Researcher: The target is 2-amino-4-hydroxy-6-hydroxymethyldihydropteridine pyrophosphokinase, from bacteria.
Target sequence: MNNTFITLGSNIEPRSQYLQQALQKLVDYGVIKKIAPLYESLPYGNTKQPAFLNSAVQFLTPLQPRKLLQALKKIEQEIGRQKSERWGPREIDLDIIFYEQVRMETPELVIPHPDYQNRRFVLQPLCDIDPEFHPPGSQLTISQLLIKCPDNNPLTLMENEWYAHDITI
Starting binder sequence: MKLTPEEEAKRKEQIPIIEKLLSELQEKGMEDEKLLKILKEVKKVAKDIEELKKFYEKVKKMV

Backbone model:
């Protein structure tokens, strides 16, 4: 089984419900080992988009990186009702942040996820899950990266245990 | 509805067993899709630790 860290985001209501649906679908592809608290973040830039709900999971999967990406894309499609807007709000975003100690860069998949060290809404949930983890190529832990993170975008803790109990093994 | 402390403790006991089983099968060259099928079967019995351990030994003998 491969140790992965996946972030979840939603900024179309009902945001929490879409995140819970994503957890339910993820269990078909592996084991959710840990789930971070639920955070709210403002979208970057001058957009008028709704705020995001963000979380992360430690996810154990037999899938290789490309097949894991395909599984996440399938989950996004099954949850999403409309695919016509590319730059607007999303029902669900699922991103692979880390996959073991793999470093890879292809047109379709970059691991570690680009710019993760500059995004508080990525680092904070990962720190809650595994503060002592060393990302690929980093001498710093997630907790140390969070301290150094230059991102001042507000991040609000919404709920510690936001997921339904039926996401058991 | 949230996991009870008992449910969470059971989960923490089950995960290492499942992880060990699938990792051993993967090291022996089993394909991703077959590993997912085995994961689905494991989850059917995972609620009972003794059944999970029996399933682990059964699958180990088949390989």
């Amino acid at each position: 089984m491969n140790n992965t860290f996946i972030t979840l985001g939603s900024n179309i209501e009902p945001r929490s419900q879409y995140l819970q649906q994503a957890l339910q679908k993820l269990v078909d592809y592996g084991v959710i080992k840990k789930i971070a608290p639920l955070y709210e973040s403002l979208p970057y830039g001058n957009t008028k988009q709704p705020a995001f709900l963000n979380s992360a999971v430690q996810f154990l999967t037999p899938l290789q990186p490309r097949k894991l990406l395909q599984a996440l894309k399938k989950i996004e499609q099954e949850i999403g009702r409309q695919k016509s807007e590319r730059w607007g709000p999303r029902e669900i975003d699922l991103d692979i942040i880390f996959y073991e100690q793999v470093r890879m860069e292809t047109p379709e998949l970059v691991i570690p996820h680009p710019d993760y060290q500059n995004r508080r809404f990525v680092l904070q949930p990962l720190c809650d899950i595994d503060p002592e983890f060393h990302p690929p190529g980093s001498q710093l832990t997630i907790s140390q990266l969070l301290i150094k993170c230059p991102d001042n975008n507000p991040l609000t803790l919404m709920e510690n245990e936001w997921y339904a109990h039926d996401i058991t093994i | 509805m949230k996991l009870t402390p008992e449910e969470e403790a059971k989960r923490k006991e089950q995960i290492p067993i499942i992880e060990k089983l699938l990792s051993e099968l993967q090291e022996k060259g089993m394909e991703d899709e077959k590993l997912l099928k085995i994961l689905k079967e494991v989850k059917k019995v995972a609620k009972d630790i003794e059944e999970l351990k029996k399933f682990y030994e059964k699958v180990k003998k088949m390989v």
The structures here, and every effect on binding, come from computation and not from measurement. On the binder's first helix, what does Arg11Glu do?

Modeller: Arg11Glu is computed to be strongly unfavorable, so the baseline stays as it is. Arg11 hydrogen-bonds through its side chain to the backbone of the target's Ile32 and Lys33, and it also rests against Ile169. Glu11 keeps only the Ile169 contact. Elsewhere, the binder's Ile18 loses its contact with Ile169, and Asp32 loses a hydrogen bond to the backbone of Gln64. The likely reason is that a shorter, negatively charged side chain cannot replace arginine's hydrogen bonds here.

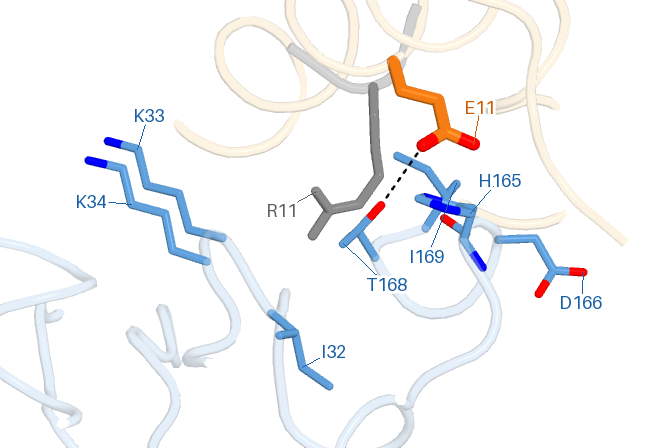
Close-up of Arg11Glu, with the old side chain in gray, the new one in orange and target residues in blue, including Ile32, Lys33 and Ile169. These views use one predicted model apiece and draw its polar contacts as dashes; the discussion ignores those that don't recur across predictions.

Researcher: The next variant combines three mutations: Glu19Phe on the first helix, with Glu33Asp and Leu36Phe on the second. How does it compare?

Modeller: Predicted affinity is much lower, and none of the three is kept. Glu19 lies against the target's Leu60, whereas Phe19 turns up against Met1 and Val31. Phe36 keeps leucine's contact with Tyr29 but exchanges Pro62 for Leu63. Glu33 only grazes Lys67, and Asp33 doesn't reach the target. Nearby, Gln26 gains Pro62, but Arg11 loses both backbone hydrogen bonds and Ile15 loses Val31. Perhaps the two bulky aromatics disturb their neighbors, though the variant can't say which mutation is to blame.

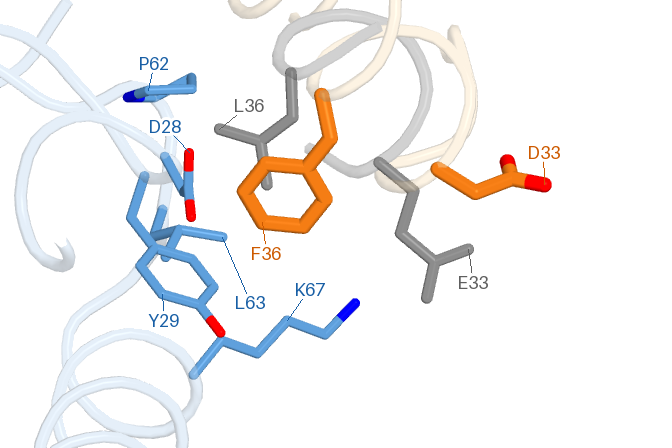
Close-up of Leu36Phe and Glu33Asp, with the target's Tyr29, Pro62, Leu63 and Lys67.

Researcher: What about Glu7Thr, near the start of the first helix?

Modeller: It is computed to be neutral, and the baseline keeps Glu7. The glutamate has only a slight contact with the target's His165; the threonine has equally slight ones with His165 and Thr168. The binder's Met1 gains a backbone-to-backbone hydrogen bond with Glu161, and Leu3 gains a contact with Tyr163. With so little resting on this side chain in either form, a small effect seems reasonable.

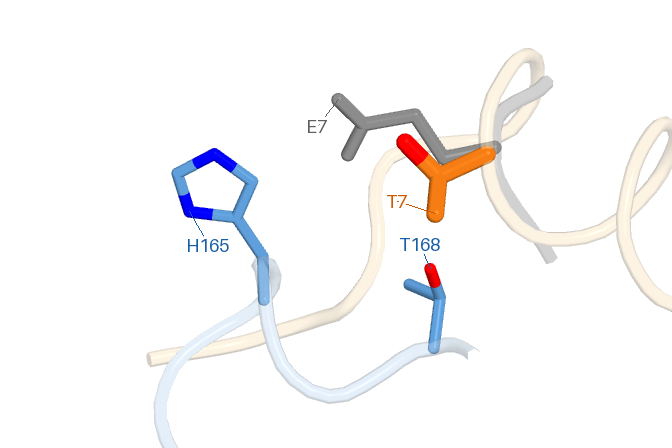
Close-up of Glu7Thr, with the target's His165 and Thr168.

Researcher: Now four together: Lys10Ile and Gln14Lys on the first helix, Asp32Glu on the second, and Val63Ile at the chain's end.

Modeller: The set makes no clear difference to predicted affinity, so it isn't adopted. Positions 10 and 63 don't contact the target before or after. Gln14 rests on the target's Ile169, which Lys14 just brushes, and Ile15 loses that same isoleucine. Asp32 touches Leu63 and Lys67 and hydrogen-bonds to the backbone of Gln64; in this model Glu32 touches Leu63 and Gln64, without the hydrogen bond. Gains and losses may be offsetting each other, but the set doesn't separate them.

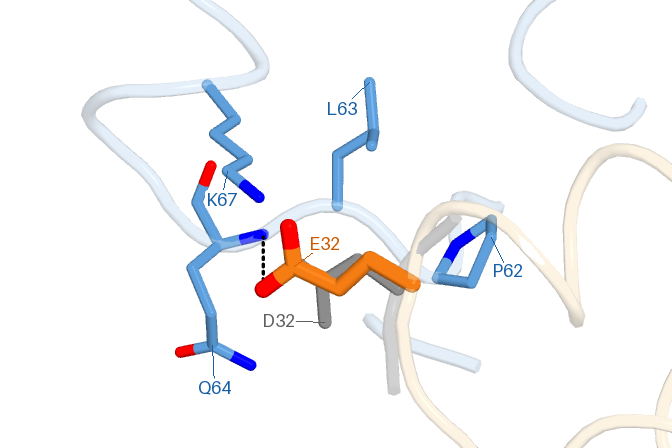
Close-up of Asp32Glu in the four-mutation variant, with the target's Pro62, Leu63, Gln64 and Lys67.

Researcher: And Asp32Glu alone?

Modeller: Alone, it is computed to be favorable, and Glu32 joins the baseline. It keeps aspartate's contacts with the target's Leu63 and Lys67 and the hydrogen bond to the Gln64 backbone, and adds contact with Gln64 itself. Ala46 gains Ile169, while Ile15 and Lys43 lose it. Glutamate carries the same charge on a longer side chain, so extra reach is a plausible reason for the gain.

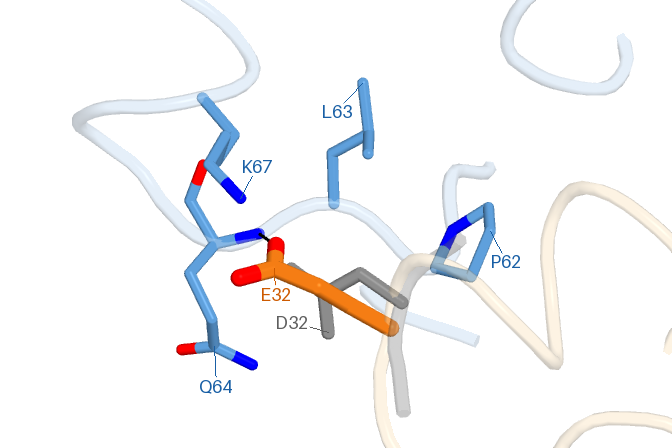
Close-up of Asp32Glu as a single mutation, with the target's Pro62, Leu63, Gln64 and Lys67.

Researcher: Leu35 is also on the second helix. What happens with Leu35Val?

Modeller: Predicted affinity is lower, and leucine stays. Both side chains rest against the target's Pro62. Gln26 even gains a contact with Pro62 and a hydrogen bond to its backbone, while Ala46 loses Ile169. Since the main contact survives, the smaller nonpolar surface of valine may account for the loss.

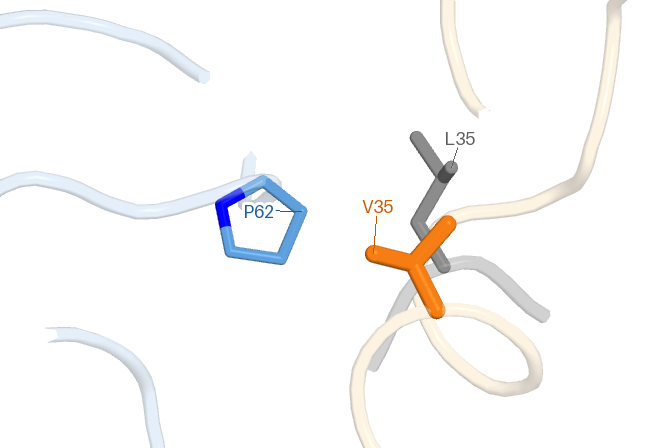
Close-up of Leu35Val, with the target's Pro62.

Researcher: Next, Arg11Val and Ile15Val on the first helix with Glu32Tyr and Lys43Arg on the second.

Modeller: This variant is computed to be strongly unfavorable, and the baseline is unchanged. Val11 touches the target's Ile169 but has lost arginine's hydrogen bonds to the backbone of Ile32 and Lys33. Val15 only skims Val31 and Thr168, where Ile15 sits firmly against Val31 and Lys33. Tyr32 touches Pro62, Leu63 and Lys67 without glutamate's hydrogen bond to Gln64. Arg43 keeps lysine's hydrogen bond to the Val27 backbone but not the one to Gly30. Lys2 loses Glu161, and Glu33 loses a salt bridge with Lys67. The shared theme is lost polar contacts, a likely but unseparated cause.

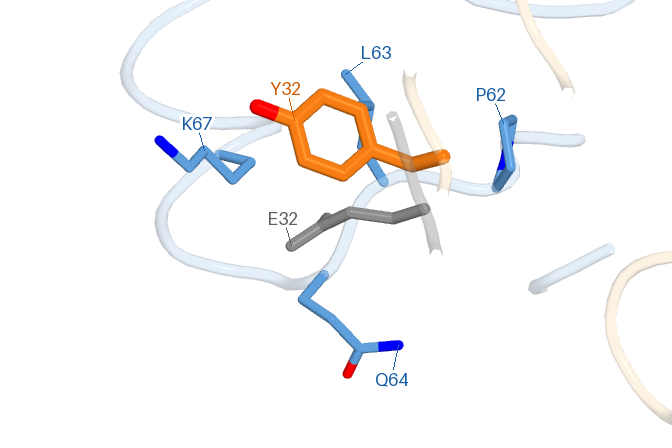
Close-up of Glu32Tyr, with the target's Pro62, Leu63, Gln64 and Lys67.

Researcher: How about Ser23Asn on the first helix, with Lys37Glu and Lys43His on the second?

Modeller: Predicted affinity is lower, so all three are dropped. The contacts don't explain it well. Asn23 keeps serine's hydrogen bond to the backbone of the target's Met1 and also touches that residue. His43 keeps lysine's hydrogen bonds to the backbone of Val27 and Gly30, and adds contacts with Val27 and Ile169. Position 37 faces no target residue in either form. Leu39 gains Tyr29 and Lys47 gains Asp166, against the loss of Arg11's hydrogen bond to Ile32 and Glu32's contact with Gln64.

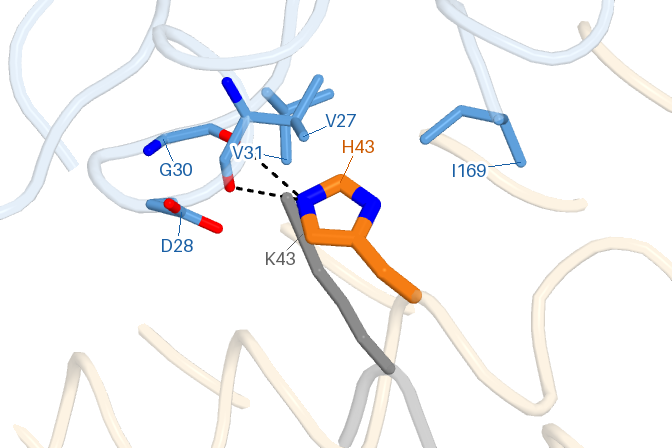
Close-up of Lys43His, with the target's Val27, Gly30 and Ile169.

Researcher: Then Leu3Pro in the opening loop, Glu32Gln on the second helix and Lys47Gln in the loop after it?

Modeller: Together they are computed to be neutral, and none is carried forward. Pro3 touches the target's Tyr163, Ala164 and His165, where Leu3 touches only His165. Gln32 retains every contact of Glu32, including the hydrogen bond to the Gln64 backbone. Position 47 makes only a passing contact, with Ile169 as lysine and Thr168 as glutamine. Ile15 and Lys43 both gain Ile169. Glutamine is about as long as glutamate and still polar, which probably explains why the contacts at 32 survive.

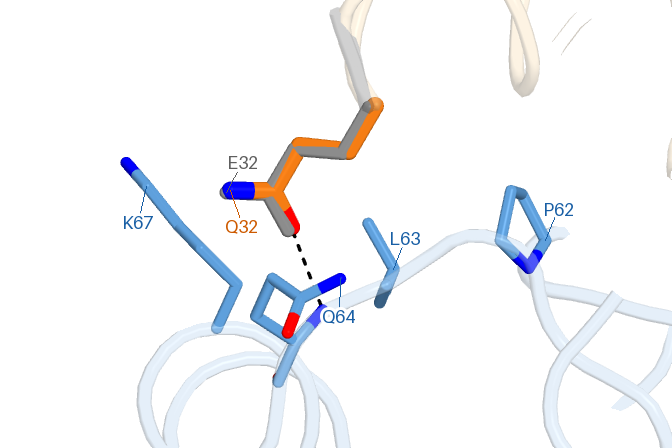
Close-up of Glu32Gln, with the target's Pro62, Leu63, Gln64 and Lys67.

Researcher: Consider Met1Ser at the first residue, with Gln14Ala and Gln26Met on the first helix.

Modeller: This variant is computed to be favorable, and all three mutations enter the baseline. Ser1 has only light contact with the target's Tyr163 and His165, less than Met1 had with His165. Ala14 likewise has less contact with Ile169 than glutamine did. Met26 gives up glutamine's hydrogen bond to the backbone of the target's Met1 and instead lies against Met1 and Pro62. A nonpolar side chain plausibly suits those nonpolar neighbors, but the gain belongs to the set.

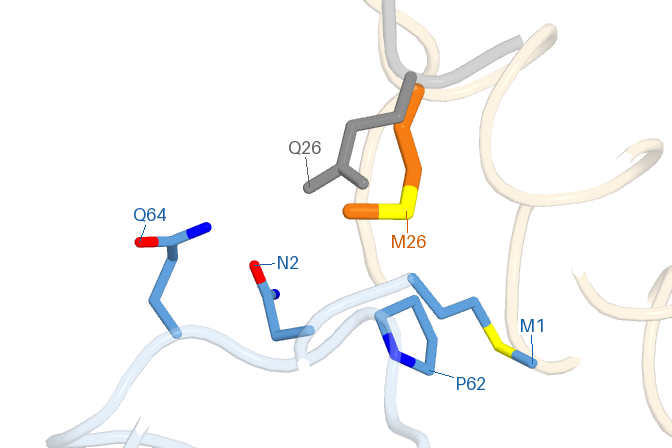
Close-up of Gln26Met, with the target's Met1 and Pro62.

Researcher: Does more aromatic surface help? The variant has Leu3Phe in the loop, Leu22Phe and Met26Phe on the first helix, and Leu35Lys on the second.

Modeller: Predicted affinity is much lower, and the baseline stands. Phe22 still touches the target's Met1, and Phe26 still touches Met1 and Pro62. Phe3 moves from His165 and Thr168 to Glu161 and Tyr163. Lys35 remains against Pro62, but it places a charge beside a nonpolar residue, which may be part of the cost. Lys2 also loses Glu161, and Ser23 loses its hydrogen bond to Met1. No single mutation can be blamed.

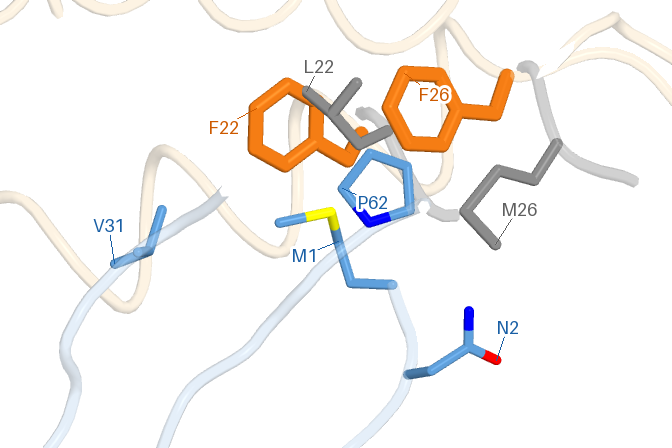
Close-up of Met26Phe and Leu22Phe, with the target's Met1, Val31 and Pro62.

Researcher: Another four: Leu3Phe, then Glu19Met and Leu22Glu on the first helix, and Glu32Tyr on the second.

Modeller: The set is computed to be strongly unfavorable, and nothing is kept. The model of this variant is too uncertain for its new contacts to be read. In the baseline, Leu3 touches the target's His165 and Thr168, Glu19 touches Leu60, and Leu22 touches Met1. Glu32 has its hydrogen bond to Gln64 and a salt bridge with Lys67. An uncharged tyrosine cannot form that salt bridge, which may contribute, but the mutations aren't separated.

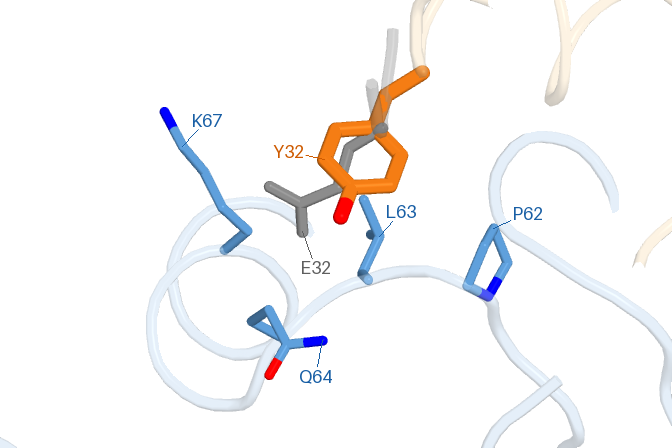
Close-up of Glu32Tyr in the variant with Leu3Phe, with the target's Pro62, Leu63, Gln64 and Lys67.

Researcher: What does Lys61Ser do, on the third helix?

Modeller: Predicted affinity is essentially unchanged, and Lys61 stays. Neither side chain touches the target, which fits the result. The one recorded shift is at Lys2, which loses its contact with the target's Glu161.

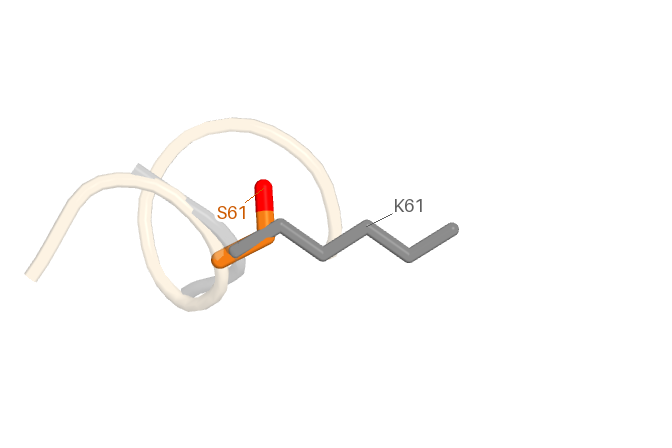
Close-up of Lys61Ser, with no target residue near enough to be drawn.

Researcher: Now Pro16Ala, Leu22Phe and Ser23Asn on the first helix, with Lys43His on the second.

Modeller: Predicted affinity is higher, and all four join the baseline. Phe22 keeps leucine's contact with the target's Met1 and adds Pro62, perhaps because its aromatic ring is larger. Asn23 keeps the hydrogen bond to the Met1 backbone. His43 keeps those to Val27 and Gly30, stays on Ile169 and adds contact with Val27. Position 16 touches nothing on the target. Lys47 gains Asp166 and a hydrogen bond to the Thr168 backbone, while Arg11 loses its hydrogen bond to Ile32, Ile15 loses Val31 and Glu32 loses Gln64's side. Asn23 and His43 also appeared in the unfavorable variant with Lys37Glu, so their own effects remain unsettled.

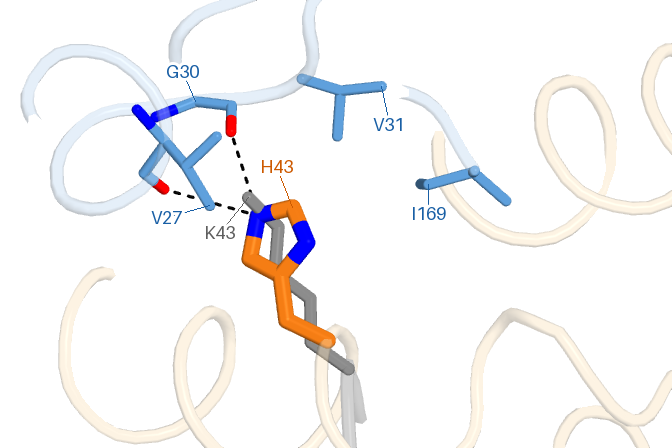
Close-up of Lys43His in the variant with Leu22Phe, with the target's Val27, Gly30 and Ile169.

Researcher: What if charges change at several places: Ser1Met, Glu32Lys, His43Lys and Lys47Asp?

Modeller: The combination is computed to be unfavorable, and the baseline holds. Lys32 loses all of glutamate's contacts with the target's Leu63, Lys67 and Gln64. Asp47 loses lysine's contact with Asp166 and its hydrogen bond to Thr168. Both mutations set like charges near each other, a probable cause. Lys43 matches histidine's contacts, Met1 gains a hydrogen bond from its own backbone to His165, and Ile15 regains Val31.

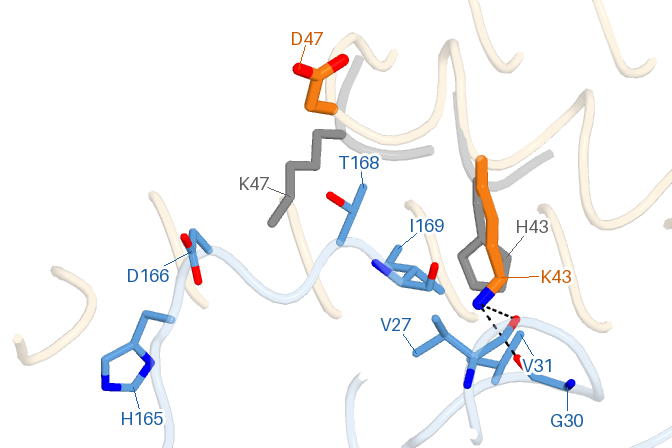
Close-up of His43Lys and Lys47Asp, with the target's Val27, Gly30, Asp166, Thr168 and Ile169.

Researcher: And Arg11Leu with Phe22Leu on the first helix, plus Leu35Tyr on the second?

Modeller: Predicted affinity is much lower, and the three are rejected. Again, the variant's model is too uncertain to show new contacts. In the baseline, Arg11 hydrogen-bonds to the backbone of the target's Lys33 and touches Ile169, Phe22 touches Met1 and Pro62, and Leu35 touches Pro62. Leucine at 11 cannot make a side-chain hydrogen bond, which is one likely factor among three mutations.

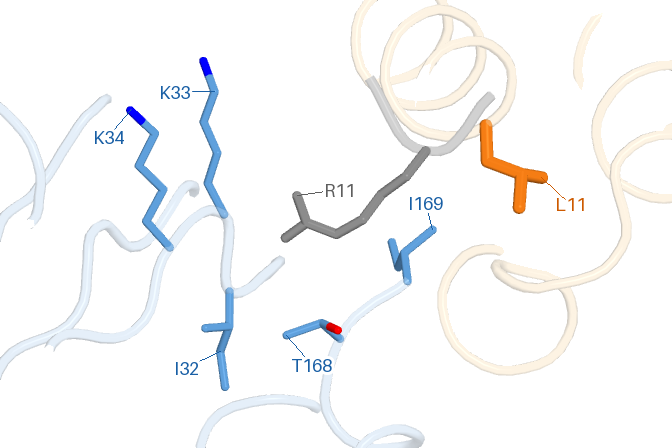
Close-up of Arg11Leu, with the variant laid onto the earlier design's pose and the target's Ile32, Lys33 and Ile169 shown.

Researcher: Which design is best overall?

Modeller: It is the baseline set by the variant with Pro16Ala, Leu22Phe, Ser23Asn and Lys43His, which also carries Met1Ser, Gln14Ala, Gln26Met and Asp32Glu. Its predicted affinity is far higher than the starting design's.
Final binder sequence: SKLTPEEEAKRKEAIAIIEKLFNELMEKGMEEEKLLKILKEVHKVAKDIEELKKFYEKVKKMV

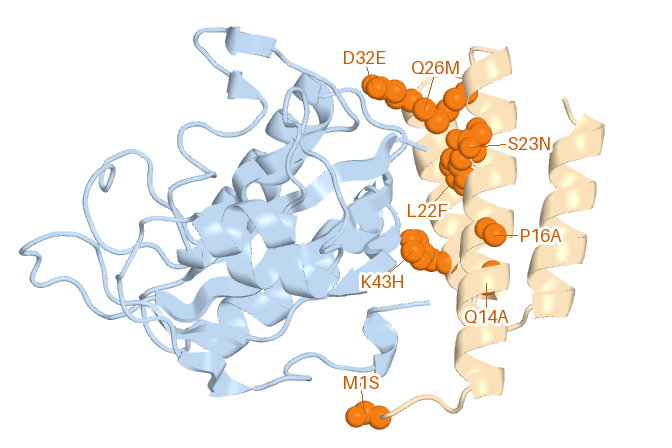
The whole final complex, with the target in pale blue, the binder in pale orange and the side chains that differ from the start as orange spheres.

Researcher: So what does this target want from a binder?

Modeller: The predictions favor two helices that pair nonpolar contacts with hydrogen bonds to the target's backbone. At 11 they favor arginine: glutamate alone is costly, and valine and leucine appear only in strongly unfavorable sets. At 35 they favor leucine over valine; lysine and tyrosine there occur only in poor combinations.

At 32, glutamate beats aspartate when tested alone. Glutamine keeps the same contacts in a neutral set, while tyrosine and lysine appear only in unfavorable ones, so a long, polar side chain without positive charge looks best beside Gln64 and Lys67.

Facing the target's Met1 and Pro62, nonpolar Phe22 and Met26 each arrive in a favorable set. More aromatic surface isn't automatically better, since phenylalanine at both positions falls in a strongly unfavorable set with other changes. Position 43 needs a polar side chain that reaches the backbone of Val27 and Gly30; lysine and histidine both do, and their ranking is unresolved. At 47, lysine suits Asp166, and aspartate is best avoided, though it was tested only in company. Positions 7 and 61 tolerate the single changes tried, so they matter less than keeping these contacts intact.